A tyrosine stood out among the helical residues at this site on UPF0145 protein BLi01945/BL05168, from Bacillota, set in a patch of leucines and isoleucines bordered by loops and strands. The binder was a 91-residue minibinder.

Target sequence: MIIVTTDTIANQNIVEVKGLVTSSIVQSRNIGKDILSGLKSVIGGELKNYTQMLEDSKKAVRERLVNQAEELGANAIVGLRFELSAGQGTSELIGYGTAVVIG

Starting binder: PLLLLTEEVEGVLITFVLDENDDVTVTLVPLYPNPNADFIKELGDAMQENLRAAIAMIKAAGEDDEEEKIIDLVKDGFNQVRDFLKAMLSV

All structures, and all verdicts on binding, came from computation rather than measurement. Each mutant was made from, and compared with, the best design so far, called the incumbent. Mutations always refer to the binder.

## Leu43 and Phe84

Leu43→Ile altered a first-helix contact with target Leu47, and Phe84→His a second-helix ring lying against target Ile35, Leu47, Tyr50 and Leu54. Predicted binding was greatly reduced, and no reliable complex emerged. Polar histidine may have suited this greasy patch poorly, though either mutation could have been responsible.

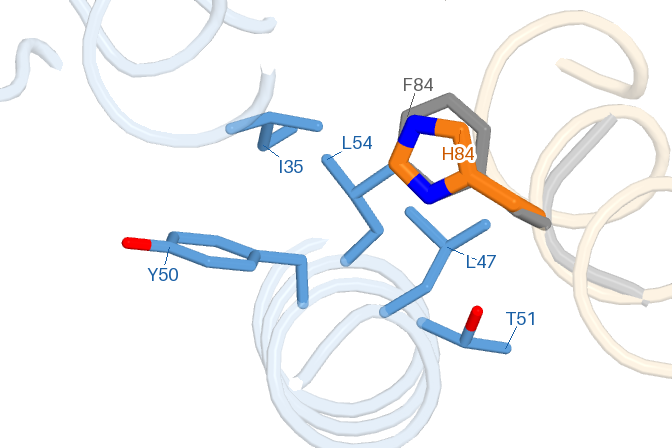
Phe84→His overlaid on the earlier pose near target Ile35, Leu47 and Tyr50, with the old side chain gray, the new one orange and target residues blue. The close-ups each come from a single predicted structure, whose polar contacts are dashed; only those that persist from model to model count as bonds in the text.

## Glu42 and Asn50

Glu42→Gln changed a neighbor of target Leu36, while Asn50→Asp replaced an amide hydrogen-bonded to the target backbone at Leu39, Val42 and Gly44. Predicted binding was reduced. Gln42 kept its contact, but Asp50 lost those bonds, probably because a carboxylate cannot donate to backbone carbonyls. Binder Ala53 and Met57 also left target Ile43.

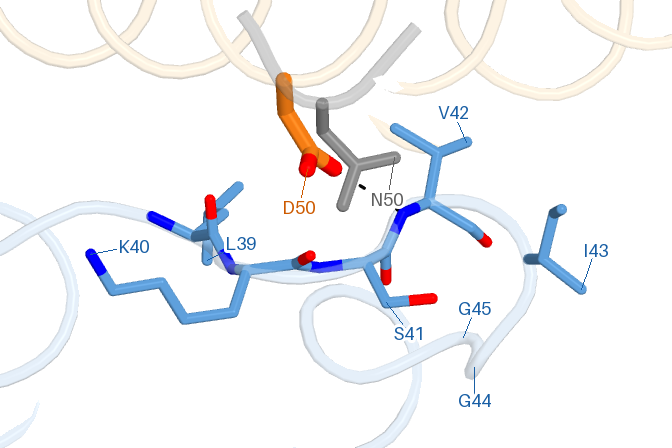
Asn50→Asp beside target Leu39, Val42 and Gly44.

## Asp76 and Met88

Asp76→His removed a salt bridge to target Lys48, and Met88→Phe enlarged a residue touching target Leu84. A large reduction in predicted binding followed. His76 hydrogen-bonded to target Glu46 and Phe88 reached target Leu54, but binder Gln80 and Ala87 each lost packing, suggesting that the second helix sat less well.

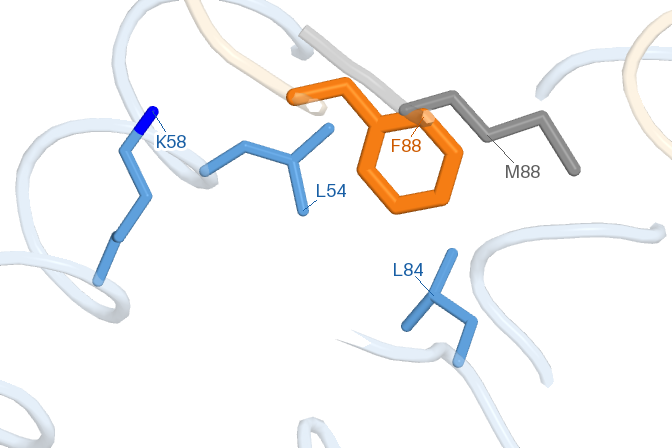
Met88→Phe near target Leu54 and Leu84.

## Gln80 and Ser90

Gln80→Met changed a residue resting on target Leu47 and Lys48, and Ser90→Asp one hydrogen-bonded to target Lys58. Predicted binding was sharply reduced. Without a dependable pose, the cause remained unclear.

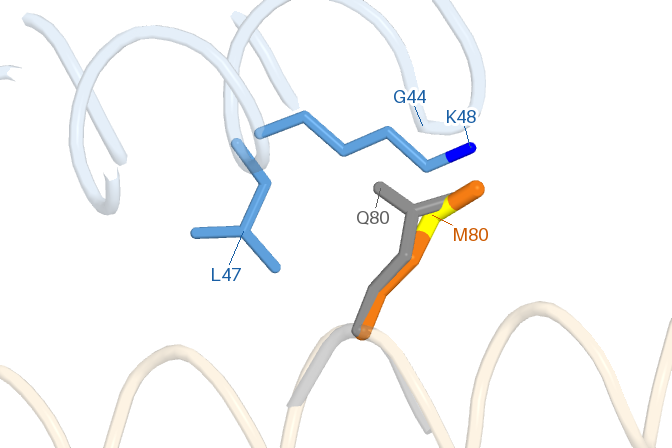
Gln80→Met near target Leu47 and Lys48.

## Phe39 and Asp83

Phe39→Tyr added a hydroxyl to a ring lying on target Gly32, Ile35 and Leu36, while Asp83→Val changed a residue grazing target Thr51. This mutant's predicted binding was also much reduced, and its placement uncertain. The hydroxyl may have lacked room or a partner.

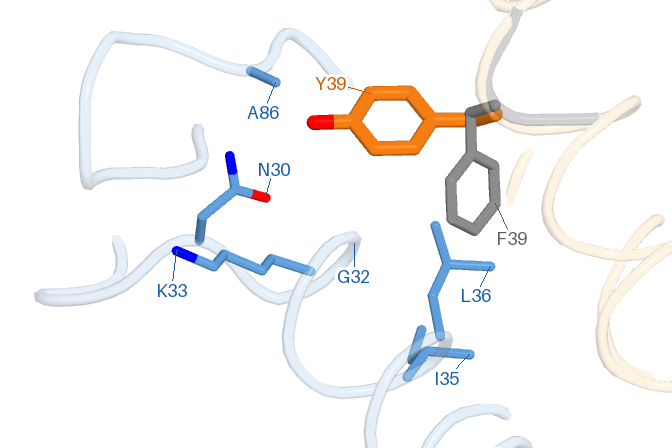
Phe39→Tyr overlaid on the earlier pose by target Gly32, Ile35 and Leu36.

## Pro35 and Phe84

Pro35→Lys replaced a loop residue without a steady contact, and Phe84→Leu shrank the side chain on the Tyr50 patch of the target. Predicted binding improved, making this the incumbent. Lys35 formed a salt bridge with target Glu83, and binder Leu84 retained target Ile35, Leu47 and Tyr50. Binder Asn36 gained hydrogen bonds to the target backbone at Leu84 and Ala86. Charge pairing, a better hydrophobic fit, or both may have helped.

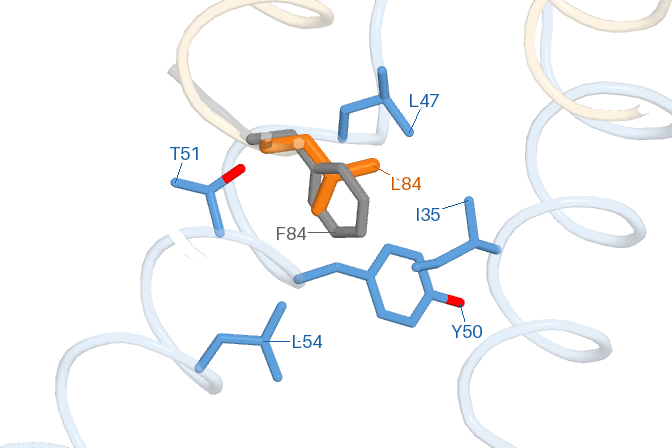
Phe84→Leu among target Ile35, Leu47, Tyr50 and Leu54.

## Leu43 and Asn50

Leu43→Met changed a residue now only brushing target Ile35, Leu36, Leu39 and Leu47, and Asn50→Trp replaced the backbone-binding amide. The pair reduced predicted binding. Met43 met target Ile35, but Trp50 preserved only the hydrogen bond to target Gly44. Its bulk may explain why binder Ala53 and Met57 lost target Ile43.

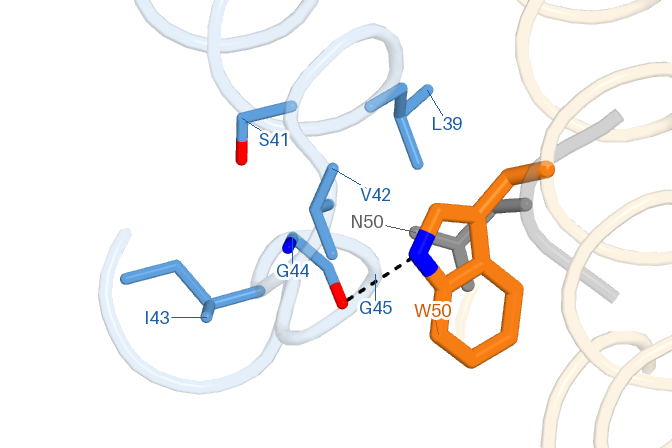
Asn50→Trp against target Leu39, Gly44 and Gly45.

## Asn50 and Ser90

Asn50→Tyr again replaced that amide, alongside Ser90→Glu, where the binder backbone bonded to target Lys58. Predicted binding was reduced. Glu90 kept the bond, whereas Tyr50 of the binder lay on target Leu39 and Gly44 without hydrogen bonding. Packing on target Ile43 disappeared, as with every Asn50 replacement, suggesting that the amide positioned this target loop.

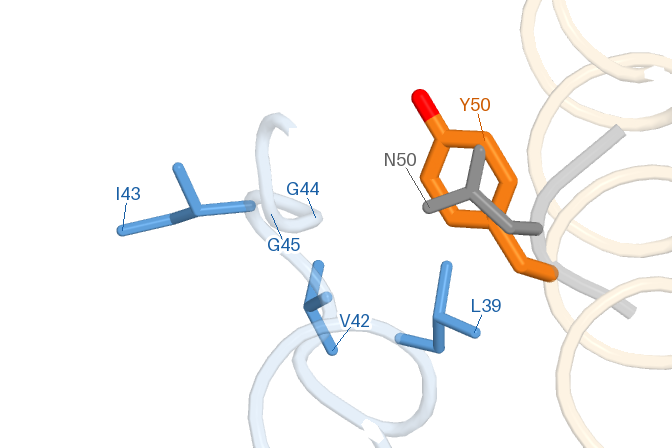
Asn50→Tyr beside target Leu39 and Gly44.

## Lys35 and Leu84

Lys35→Tyr removed the charge paired with target Glu83, and Leu84→Ile reshaped the contact with target Ile35, Leu47 and Tyr50. Predicted binding was heavily reduced, leaving no credible pose. Isoleucine branches next to the backbone, which may have fitted this helical position poorly.

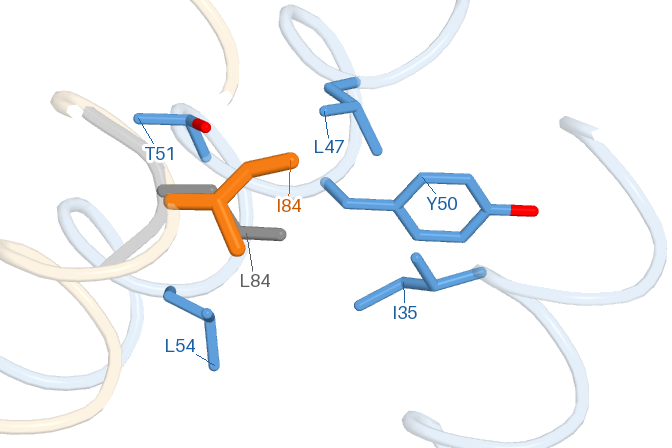
Leu84→Ile overlaid on the earlier pose near target Ile35, Leu47 and Tyr50.

## Ala54 and Gln80

Ala54→Trp enlarged a residue skimming target Ile43, and Gln80→Trp one touching target Leu47 and Lys48 and bonded to the former's backbone. The result was reduced predicted binding. Trp54 covered target Val42, Ile43 and Gly44, and Trp80 reached target Leu39 and Tyr50. However, binder Met47 and Leu84 lost target Leu47, so the rings probably displaced existing packing.

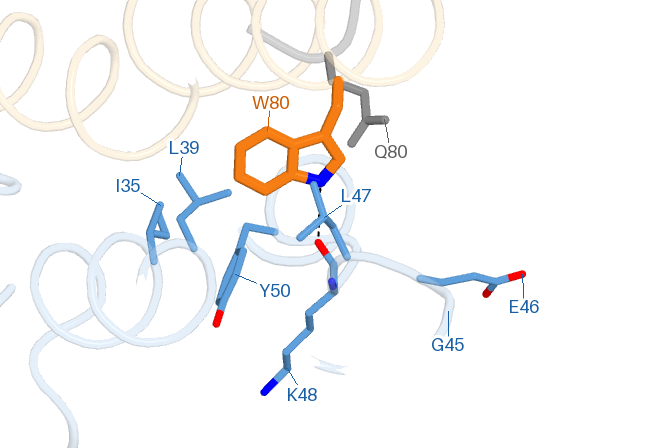
Gln80→Trp among target Leu39, Leu47, Lys48 and Tyr50.

## Leu84 and Ser90

Leu84→Ser shortened the side chain on the target's Tyr50 patch, while Ser90→Trp added bulk by target Lys58. Predicted binding was greatly reduced, and the binder could not be placed reliably. Serine would probably have left the hydrophobic patch uncovered, though tryptophan may have contributed.

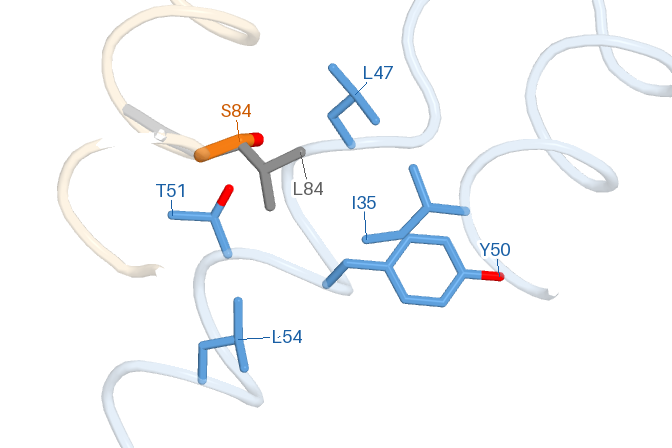
Leu84→Ser overlaid on the earlier pose near target Ile35, Leu47 and Tyr50.

## Phe39 and Leu43

Phe39→Trp expanded the ring on target Gly32, Ile35, Leu36 and Ala86, and Leu43→Lys charged a position lightly touching the target's leucines. Together they reduced predicted binding severely, with no trustworthy complex. Crowding and a buried charge were both plausible causes.

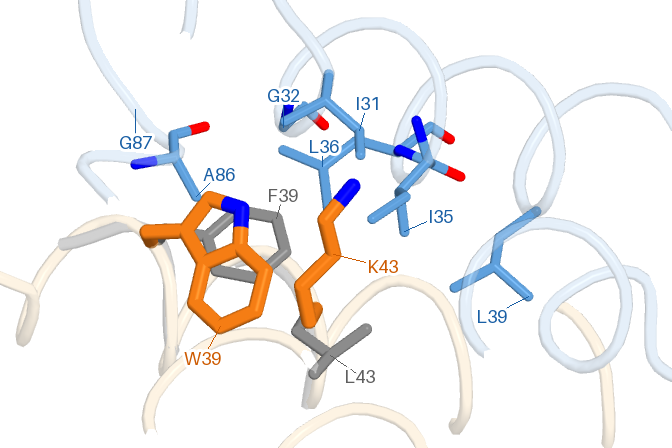
Phe39→Trp and Leu43→Lys overlaid on the earlier pose by target Gly32, Ile35, Leu36 and Leu39.

## Glu42 and Leu43

Glu42→Arg reversed a charge beside target Leu36, and Leu43→Ile altered its lightly engaged neighbor. Predicted binding was steeply reduced, with no settled pose. Both mutants containing Ile43 in the binder fared this way, hinting at a poor fit, although that mutation was never tested alone.

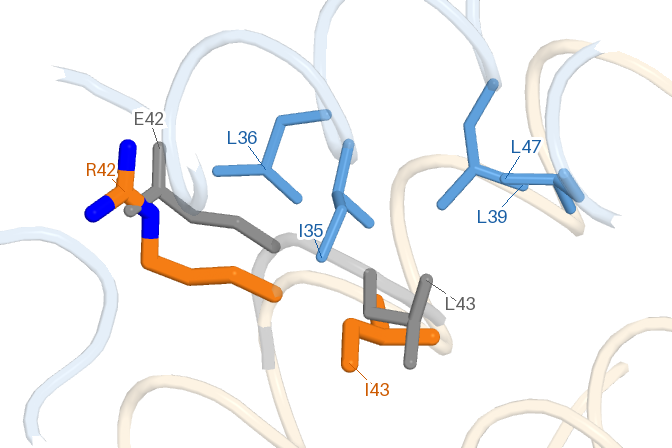
Leu43→Ile and Glu42→Arg near target Ile35, Leu36, Leu39 and Leu47.

## Lys35 and Met88

Lys35→Met removed the salt bridge to target Glu83, and Met88→Ile shortened a residue spanning target Leu54 and Leu84. Predicted binding was reduced. Met35 found no steady partner, Ile88 retained only target Leu54, and binder Asn36 lost its bonds to the target backbone. The hold on the target strand had apparently loosened.

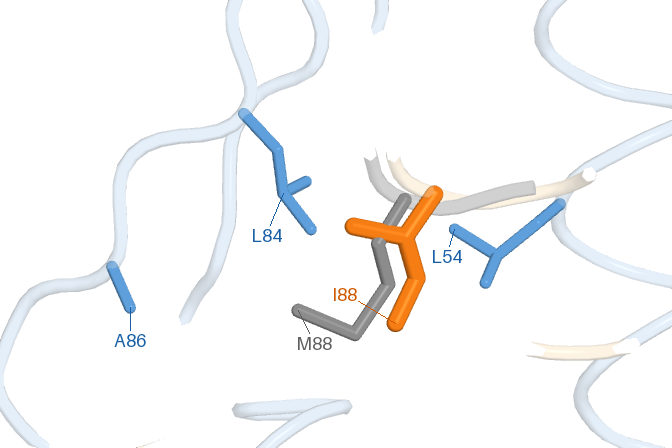
Met88→Ile near target Leu54, Leu84 and Ala86.

## Asn36 and Phe39

Asn36→Ser shortened the residue bonded to the backbone of target Leu84 and Ala86, while Phe39→Asp replaced the ring over target Gly32, Ile35 and Leu36. The reduction in predicted binding was large, and no convincing pose remained. A carboxylate on that nonpolar surface would probably have been costly.

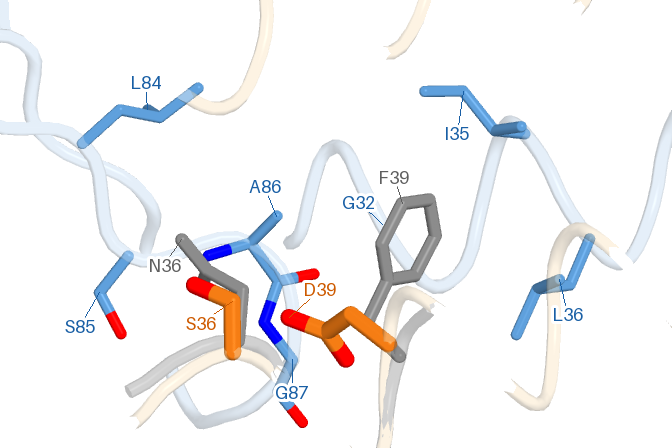
Phe39→Asp and Asn36→Ser overlaid on the earlier pose near target Ile35, Leu36, Leu84 and Ala86.

## Lys35 and Val91

Lys35→Pro restored the original residue in place of target Glu83's salt-bridge partner, and Val91→Pro changed the terminal contact with target Thr5, Leu80 and Phe82. Predicted binding was essentially unchanged, and the incumbent stayed. Pro35 rested on target Glu83, while Pro91 kept target Thr5 and Leu80 and gained a backbone bond to target Arg62. The salt bridge thus seemed dispensable, unless the new contacts compensated.

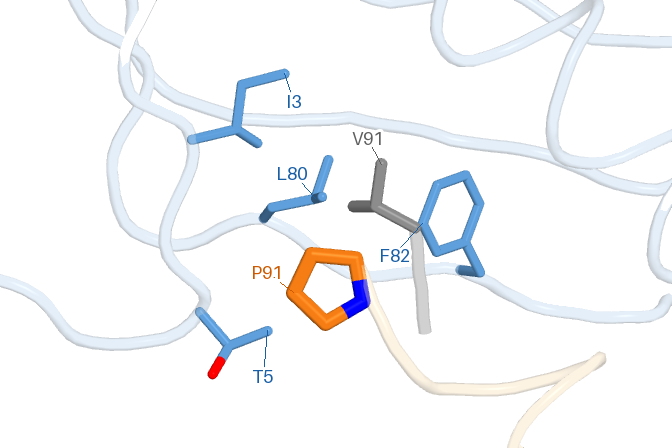
Val91→Pro near target Thr5, Leu80 and Phe82, with the old binder overlaid on the new pose.

## Leu73 and Ser90

Leu73→Lys changed a residue with no lasting target contact, and Ser90→Gly removed the side chain where the binder backbone bonded to target Lys58. Predicted binding improved, and this mutant became the incumbent. Lys73 merely grazed target Gly44, Gly90 kept the backbone bond, and binder Ala46 gained contact with target Lys40. These small shifts did not clearly explain the gain, though glycine may have let the tail settle.

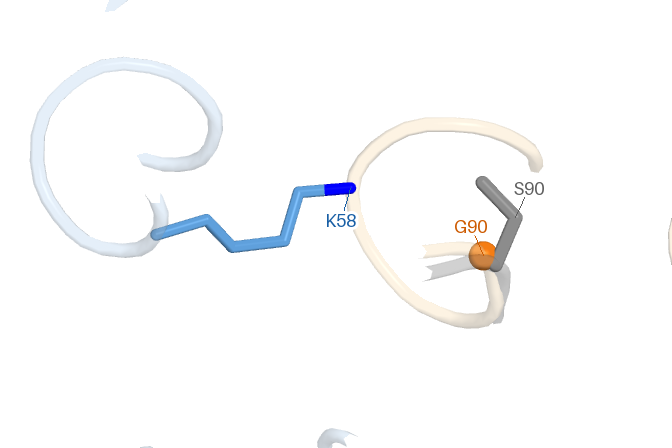
Ser90→Gly beside target Lys58.

## Asp83 and Val91

Asp83→Ser altered a marginal contact with target Thr51, and Val91→Leu lengthened the residue on target Thr5, Leu80 and Phe82. Predicted binding was reduced, so the incumbent stood. Ser83 remained marginal, while Leu91 gained a backbone bond to target Arg62 but lost target Leu80, perhaps being too long to nestle there.

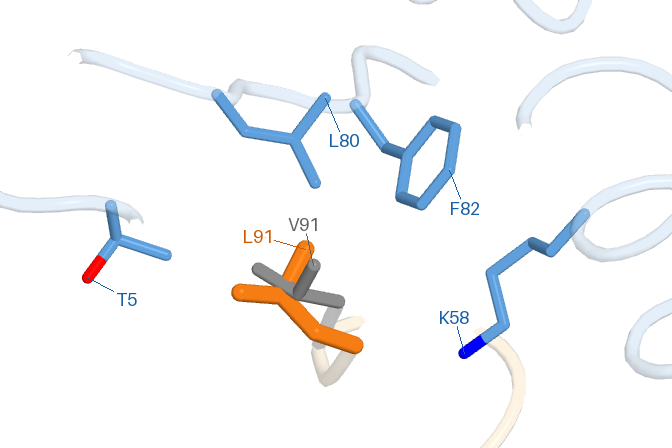
Val91→Leu near target Thr5, Leu80 and Phe82.

## What the predictions favored

The best design carried Pro35→Lys, Leu73→Lys, Phe84→Leu and Ser90→Gly. Its modelled interface was confident, and its predicted binding greatly improved over the start.

Final binder: PLLLLTEEVEGVLITFVLDENDDVTVTLVPLYPNKNADFIKELGDAMQENLRAAIAMIKAAGEDDEEEKIIDKVKDGFNQVRDLLKAMLGV

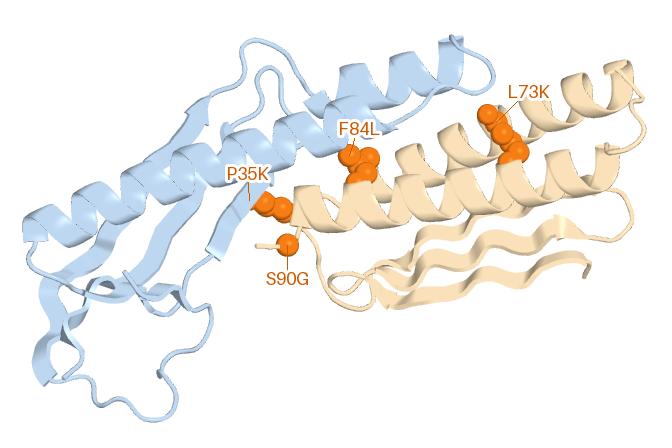
The final complex, with the target pale blue, the binder pale orange and side chains differing from the start as orange spheres.

Because mutations came in pairs, individual preferences remained inferences. The predictions favored a hydrophobic core of closely sized binder side chains: phenylalanine at 39 over target Gly32, Ile35 and Leu36, leucine at 43, leucine at 84 against target Ile35, Leu47 and Tyr50, and methionine at 88 across target Leu54 and Leu84.

Around that core, they favored binder amides bonding to the target backbone: Asn36 at Leu84 and Ala86, Gln80 at Leu47, and especially Asn50 at Leu39 and Val42, which accompanied packing of binder Ala53 and Met57 on target Ile43. Lysine or proline at binder position 35 suited target Glu83. The tail did best with glycine at 90, and a compact valine or proline at 91 against target Thr5 and Leu80.

The predictions argued against polar or charged replacements in the core, isoleucine at binder positions 43, 84 or 88, and large rings at 50, 54 or 80, whose new contacts came with the loss of existing ones.